The binder covered a surface of an RNA 2',3'-cyclic phosphodiesterase from unclassified Elusimicrobiota where strands and loops placed aromatic rings among charged side chains. The binder was a 67-residue minibinder with three helices.

Target sequence, possibly one domain of the enzyme: MRLFAAVRASPQVAQNLGHWVDRMKDSPEIPPNTKWVQEGNFHFTLKFFGEVGDPMIQNLQNAIAGISTGSPFDITLKSIGAFPSLSHPRVIWAGVEDASGGLARMAKTVEDATLAAGFAASDKPFSPRLTLARLNHSARPGLPKILERHKDAFFGTMTVGHFTLIHSTLAAKGAQYRDLQTWSLK

Starting binder: MTAKERRIAREYKARKKRELRALRAEARRRGGEEAAEEIEVIEAELRLLDMLNLAELWEMYDDEKMQ

The predicted pose of the binder on its target:
């Protein structure tokens, strides 16, 4: 199973992002083969595990179930950015303000527990962003100016009260995400 | 990720970077305004490859293979 641990966007934040995406889809500067993330799939990845076989799936679930994640906390979804830059957008993302440090602590706790259980280390430091779209090639002229117009956009505040181990599969319309297990904060 | 998946992602990144560097060298030899624009795009692609983590690189590899 292809697995990752994540925080899903709240329904209200997902709707706000979805409205922004719908407005962008009407723009002729967006390449027609752009891969938009479905509204129900908006999330922040805590750790990606890749392909995990049956003996190790239970070990992963047990490792995560044993962690202490602290109390619920708020995050703010704001800003539009792009990799490698707004001038050359190949991945379009919404930013997050983690004022309490709660997302960073959650990601570190998941990383430490899964390392102790024998899963590979993450290759880069935790830097949460919410992916909205992937472009298969360089953006058309005008797209950078449009994205720059939105770089200070505000999508809302949400409470992180749980996180999820997600099973990812590919389907004709893109990735499908099924919740394998959910853990509530308290 | 398995050790094999990590190796494939690293090899994909290395191959793409070699291809982009070869294109950049060719564009530098031609010179001119069109070549300068090409070099800017090539350098943006090189930055992208350095910004992506192994999982994201593997997804790019998998997407190309499926095309």
């Amino acid at each position: 199973m292809r697995l990752f641990a994540a925080v899903r966007a709240s329904p209200q934040v997902a709707q706000n992002l979805g409205h922004w995406v719908d407005r962008m889809k009407d723009s002729p500067e967006i390449p027609p083969n752009t891969k938009w993330v479905q509204e129900g799939n908006f999330h922040f990845t805590l750790k990606f595990f890749g392909e995990v076989g049956d003996p190790m799936i239970q070990n992963l679930q047990n490792a995560i179930a044993g962690i202490s994640t602290g109390s619920p906390f708020d995050i703010t979804l704001k800003s539009i950015g792009a990799f490698p830059s707004l001038s050359h957008p190949r991945v379009i993302w919404a930013g997050v303000e983690d004022a309490s440090g709660g997302l960073a602590r959650m990601a570190k706790t998941v990383e430490d527990a899964t390392l102790a259980a024998g899963f590979a280390a993450s290759d880069k430091p935790f830097s949460p962003r919410l992916t909205l779209a992937r472009l298969n090639h360089s953006a058309r002229p005008g797209l950078p100016k449009i994205l720059e117009r939105h770089k200070d956009a505000f999508f809302g505040t949400m409470t992180v009260g749980h996180f999820t181990l997600i099973h990812s599969t590919l389907a004709a319309k893109g990735a499908q995400y099924r919740d394998l297990q959910t853990w509530s904060l308290k | 990720m398995t050790a094999k998946e990590r190796r494939i992602a690293r090899e994909y990144k290395a191959r793409k970077k070699r291809e982009l560097r070869a294109l950049r060298a060719e564009a530098r030899r031609r010179g001119g305004e069109e070549a300068a624009e090409e070099i800017e795009v090539i350098e943006a692609e090189l930055r992208l490859l350095d910004m992506l983590n192994l999982a994201e690189l593997w997804e790019m590899y998998d997407d190309e293979k499926m095309q």

At the start, the binder's N-terminus lay against target F48, F49 and G50. Its second helix crossed target F83, P84, H88 and R90, and its third reached target R2, K35, F48, D123 and R134. All structures and changes in binding described here were computed, and none was checked by experiment.

## Variant 1: M51E

Under M51E, the interface was predicted to become much weaker. Binder M51, in the second helix, had rested against target F83 and P84. With glutamate there, no reliable bound arrangement emerged, probably because this nonpolar patch could not compensate a charge for losing its surrounding water.

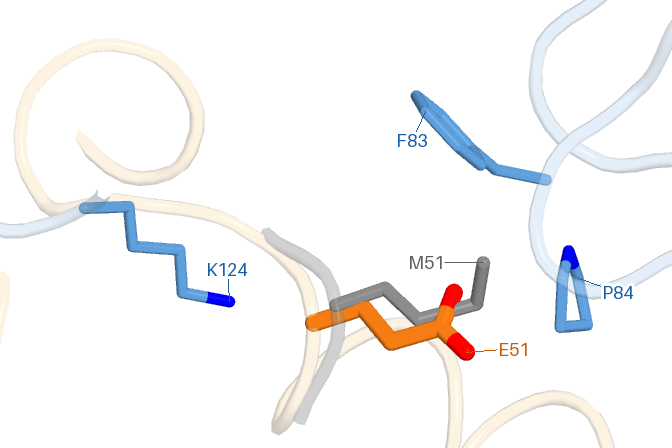
M51E beside target F83, P84 and K124, with the old side chain gray, the new one orange and target residues blue. Each close-up shows one of several predicted models, with close polar atoms joined by dashes; a bond that most other predictions lack is treated as absent in the text.

## Variant 2: L48Y

Against the best design so far, L48Y lost heavily on predicted affinity. Binder L48, a turn from M51, had nestled against target F83, P84 and R90. The tyrosine variant could not be placed with confidence, suggesting that a rigid, hydroxyl-tipped ring fitted poorly where leucine had sat.

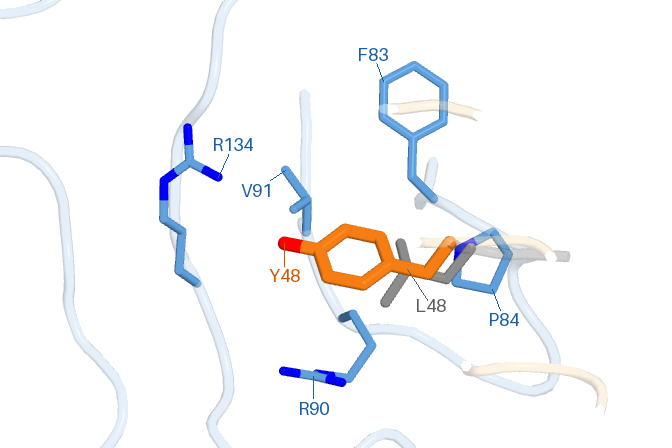
L48Y with target F83, P84, R90, V91 and R134.

## Variant 3: M51F

The binder was changed by M51F, and a large impairment of binding was predicted. No dependable pose replaced methionine's contact with target F83 and P84. Since phenylalanine is also nonpolar, the site probably depended on methionine's slim, flexible shape too.

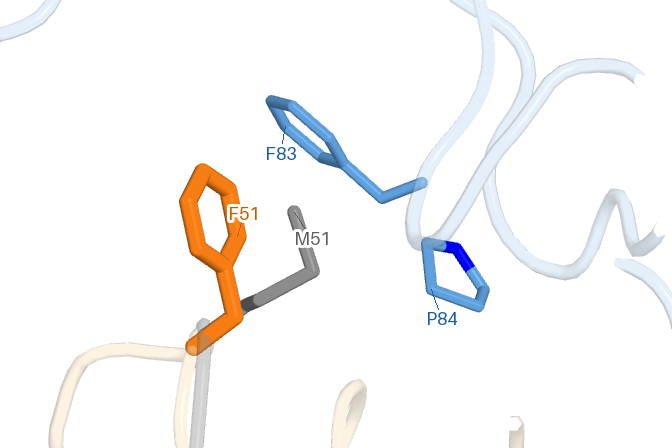
M51F beside target F83 and P84.

## Variant 4: M60F

With M60F, the modelled interface became much stronger. Methionine at this third-helix position had only grazed target R90, whereas phenylalanine lay against target R90, V91 and R134. A flat ring can cover both valine and the long side chains of arginines, which plausibly explained the gain.

Elsewhere, binder R6 gained a hydrogen bond to the target A121 backbone, binder W58 met target F48 and binder E45 settled against target R90, while binder D63 lost its salt bridge to target K35. M60F was carried forward.

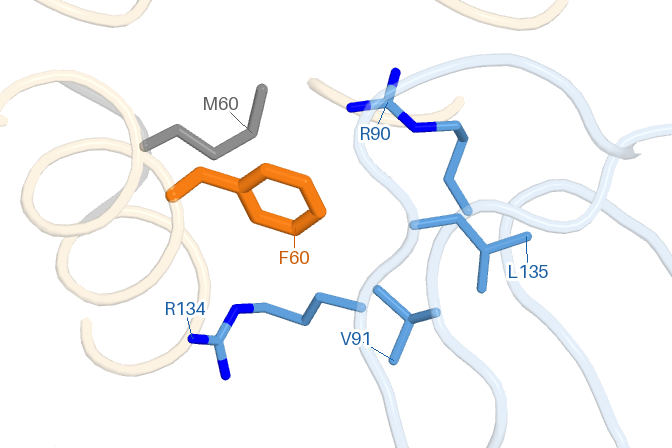
M60F among target R90, V91, R134 and L135.

## Variant 5: E5D/E45Y/F60I/M66N

Compared with the best design so far, E5D/E45Y/F60I/M66N fell far behind on predicted affinity. No trustworthy pose remained. The edits shortened binder E5 beside target G50 and E51, removed the charge binder E45 had paired with target R90, took away the new ring, and made binder M66 polar beside target L170. Any of these could have contributed.

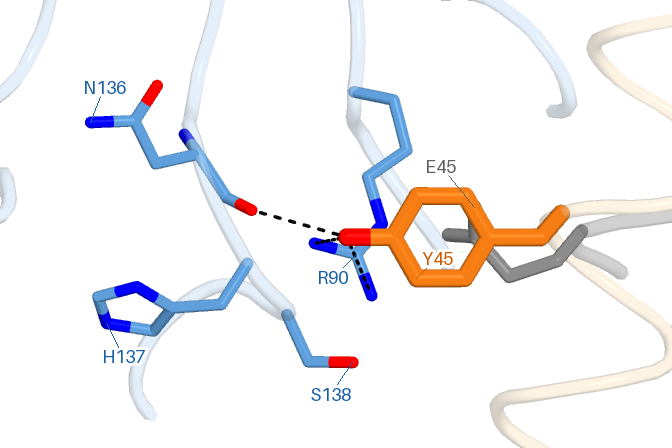
E45Y with target R90, N136, H137 and S138.

## Variant 6: N53S

The N53S edit had no net effect on predicted binding. Asparagine, in the loop before the binder's third helix, had brushed target D123, K124 and R129; serine rested against K124. The contacts of binder R6 with target A121 and binder W58 with target F48 disappeared, apparently at little cost. The edit was not kept here.

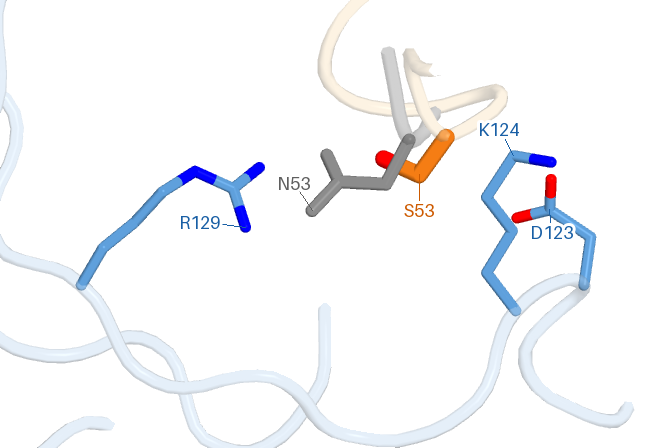
N53S near target D123, K124 and R129.

## Variant 7: D62H

Under D62H, the interface was expected to weaken. Binder D62, in the third helix, had formed a salt bridge with target R2 and touched target L170. Histidine, usually uncharged, retained only the L170 contact. The missing charge pair was a likely cause, although binder E5 picked up a bridge to target R2 and binder M66 left target L170.

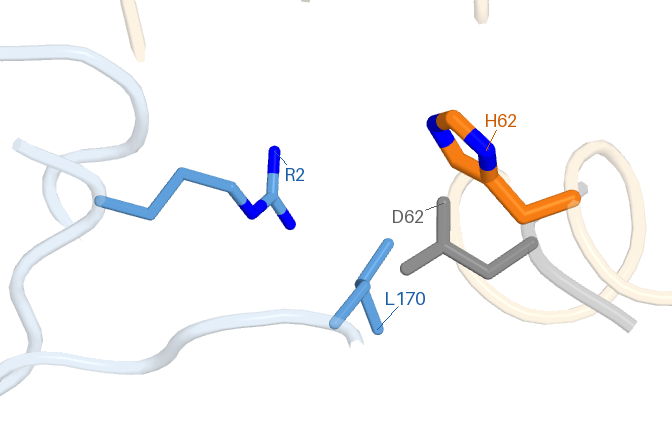
D62H with target R2 and L170.

## Variant 8: T2S/D50E/N53S/D62E

Against the best design so far, T2S/D50E/N53S/D62E won on predicted affinity. Binder residue 2 remained peripheral, E50 kept its backbone hydrogen bond to target K124, and S53 again leaned on that lysine. Binder E62 preserved the salt bridge to target R2 but no longer touched target L170.

These modest shifts did not explain the gain. N53S alone had been neutral, and the other edits were not isolated. All four were carried forward.

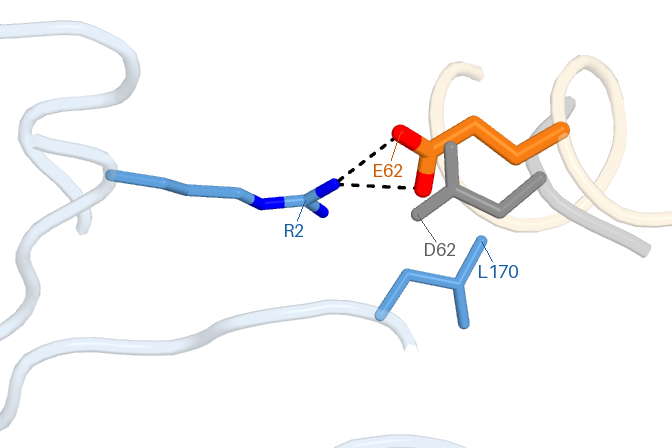
D62E with target R2 and L170.

## Variant 9: W58D

After W58D, the computed result was a large impairment of binding. Tryptophan, in the third helix, had by now only skimmed target R2. Aspartate formed a salt bridge with it, but binder E62 lost its own, and binder E59 stopped lying against target R134. Another acid may have crowded an already negative stretch of helix, trading one charge pair for another.

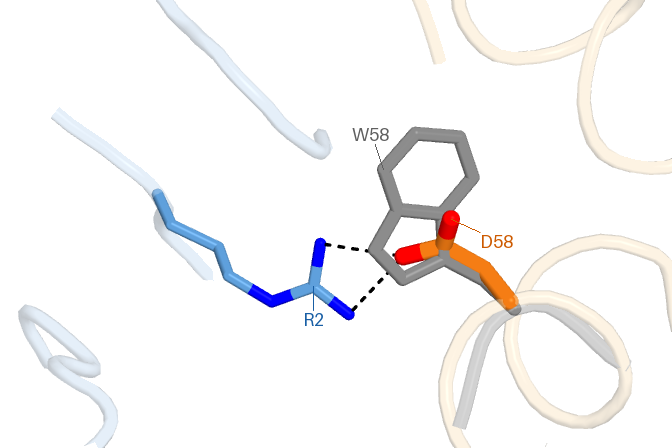
W58D beside target R2.

## Variant 10: M1Q/E50Q/M51F/E59D

With M1Q/E50Q/M51F/E59D, the predicted interface became far weaker. Binder M1 had covered target F48 and made a backbone hydrogen bond with target F49; glutamine did neither. Binder F51 touched target P84 but missed F83. Binder Q50 and D59 retained their links to target K124 and R134, respectively. M51F had been damaging alone and might have sufficed, leaving the cost of the other edits unknown.

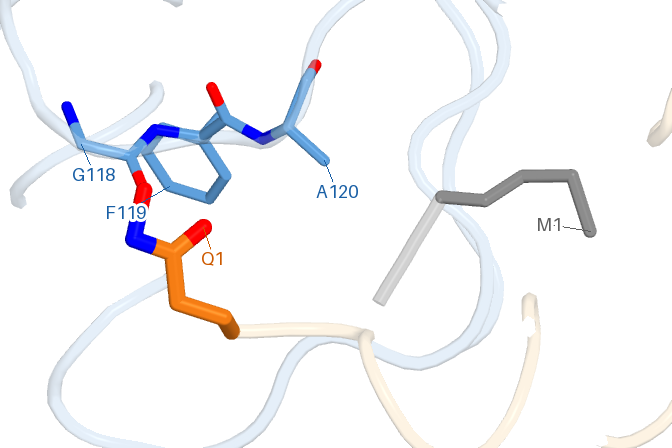
M1Q near target G118, F119 and A120, with the old binder laid onto the new pose.

## Variant 11: L48T/S53A/E59D/F60M

Set against the best design so far, L48T/S53A/E59D/F60M lost by a wide margin on predicted affinity. Binder T48 kept target R90 but fell short of F83 and P84, and binder M60 gave up target V91 and R134. Binder D59 switched from target R134 to R2, while binder A53 still touched target K124. Reverting M60F probably hurt, and reduced nonpolar coverage at 48 may have added to it.

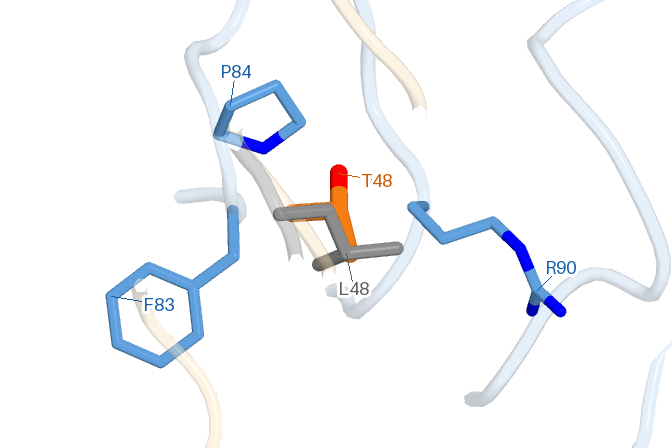
L48T with target F83, P84 and R90.

## Variant 12: E5A/L48F/M51L/F60L

The binder received E5A/L48F/M51L/F60L, and predicted binding was severely impaired. Binder F48 added target V91 to leucine's partners, and binder L51 retained target F83 and P84. However, A5 and L60 made no lasting contact, and binder D63 lost a salt bridge to target R134. The vacated sites were plausible causes, but a poorer fit at 48 or 51 could not be excluded.

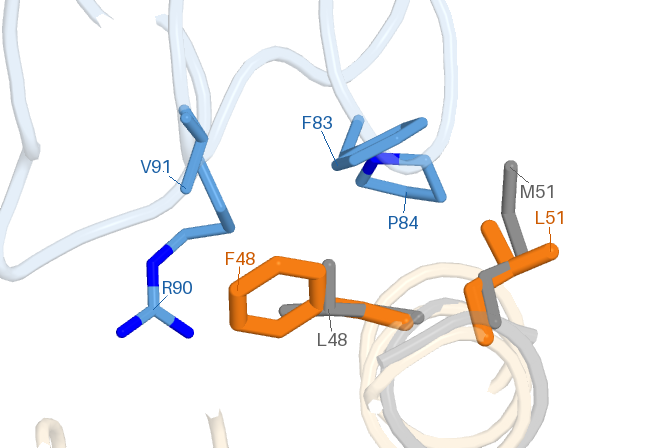
L48F and M51L with target F83, P84, R90 and V91.

## Variant 13: E59Q

Under E59Q, the modelled interface became neither stronger nor weaker. Binder E59, in the third helix, had lain along target R134 and formed a salt bridge with it; neutral glutamine made only glancing contact. Binder D63 also paired with that arginine, perhaps making this charge dispensable. The edit was not adopted.

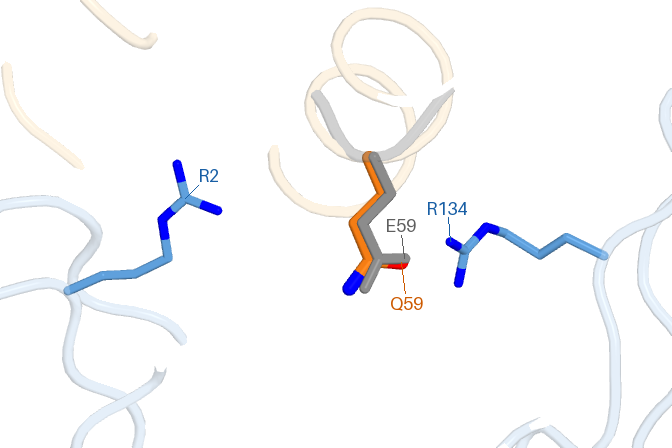
E59Q near target R2 and R134.

## Variant 14: S2P

Against the best design so far, S2P tied on predicted affinity. Serine, near the binder's N-terminus, had grazed target F49. Proline packed against target G50, but binder M1 lost its backbone hydrogen bond to target F49, possibly because proline restricted the chain. The effects may have cancelled, and serine stayed.

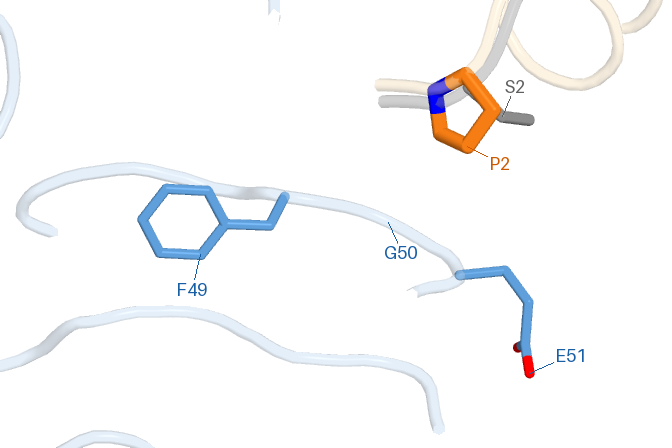
S2P along target F49, G50 and E51.

## Variant 15: L54I

The change to L54I impaired predicted binding. At the start of the third helix, both residues touched target D123 and hydrogen-bonded to it through the backbone. Binder S53 lost contact with target K124, but that hardly explained the result. Isoleucine branches closer to the backbone and may have suited this turn less well.

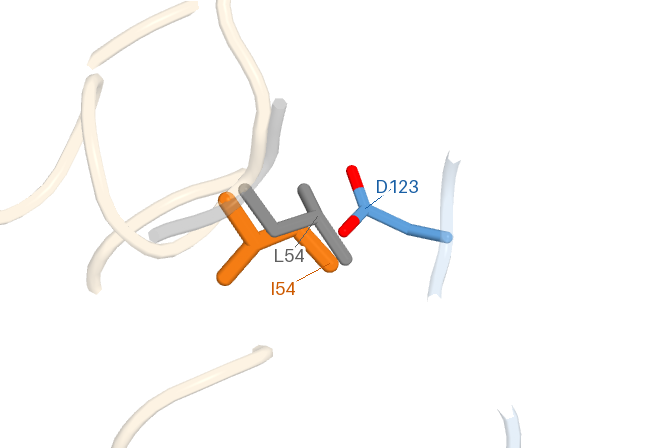
L54I beside target D123.

## Variant 16: W58L

With W58L, the interface was predicted to strengthen. Leucine, like tryptophan, only brushed target R2, and binder S53 left target K124, so the contacts offered no clear explanation. Taken with W58D, the result suggested that a smaller, uncharged, helix-friendly residue suited the position. W58L was carried forward.

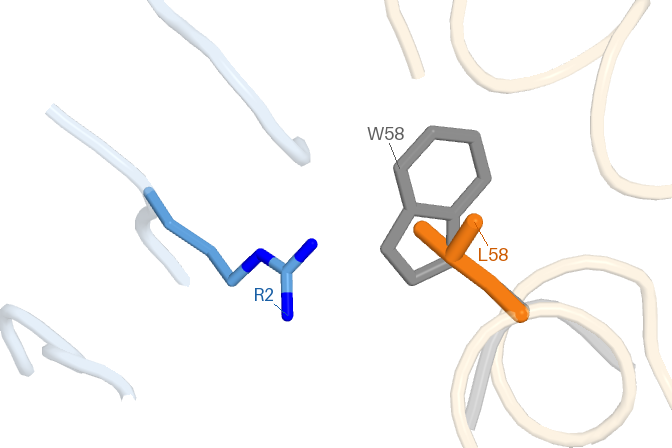
W58L beside target R2.

## Variant 17: A44I

Measured against the best design so far, A44I lost on computed affinity. Alanine, in the second helix, had sat against target H88, and isoleucine also reached target P84. Binder E45 gained a hydrogen bond to target H88 but no longer lay along target R90. Binder E40 left target H88, and binder Q67 lost its hydrogen bond to target N136. The extra bulk probably nudged the helix out of place.

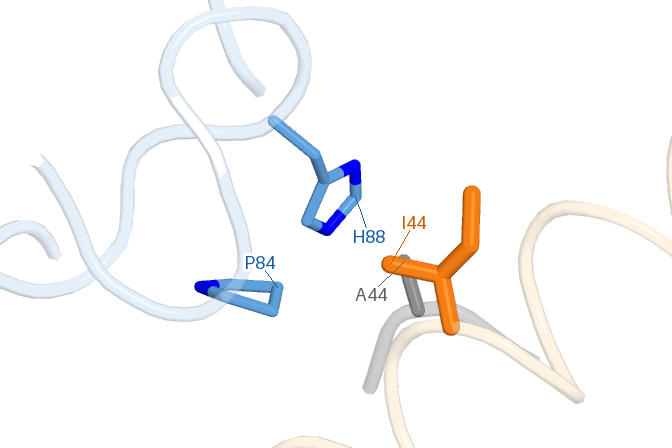
A44I with target P84 and H88.

## Variant 18: E59Q

E59Q, now made alongside L58, again had no net effect on predicted binding. Glutamine stayed against target R134 without the salt bridge, supporting the inference that this charge added little. Glutamate was retained.

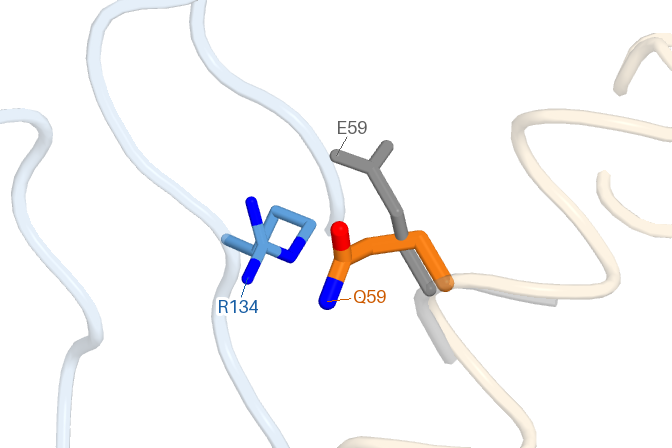
E59Q beside target R134.

## The resulting design

Variant 16 was the best overall, carrying T2S/D50E/N53S/W58L/M60F/D62E. It had a confidently modelled interface and was predicted to bind far better than the starting design.

Final binder: MSAKERRIAREYKARKKRELRALRAEARRRGGEEAAEEIEVIEAELRLLEMLSLAELLEFYEDEKMQ

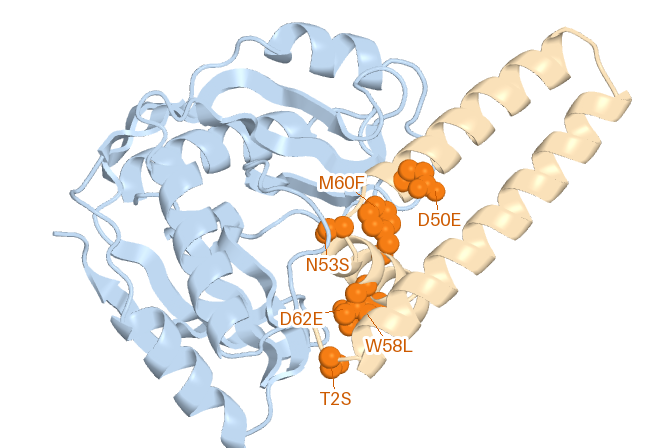
The whole final complex, with the target pale blue, the binder pale orange and side chains differing from the start as orange spheres.

## What this target wants from a binder

The predictions favored closely fitted nonpolar side chains: leucine at binder 48 and methionine at 51 over target F83 and P84, and phenylalanine at 60 against target V91 and R134. They also favored a small alanine at binder 44 beside target H88, leucine at 54 beside target D123, and leucine at 58.

Among charged contacts, they favored an acid at binder 62 facing target R2, whereas glutamine served equally well at 59. Binder M1, E5, E45 and M66 held contacts with target F48, E51, R90 and L170, respectively, but were never edited alone, so their importance remained uncertain.

The predictions argued against tyrosine at binder 48, glutamate or phenylalanine at 51, isoleucine at 44 or 54, histidine at 62, and aspartate at 58, even though that aspartate made a salt bridge of its own.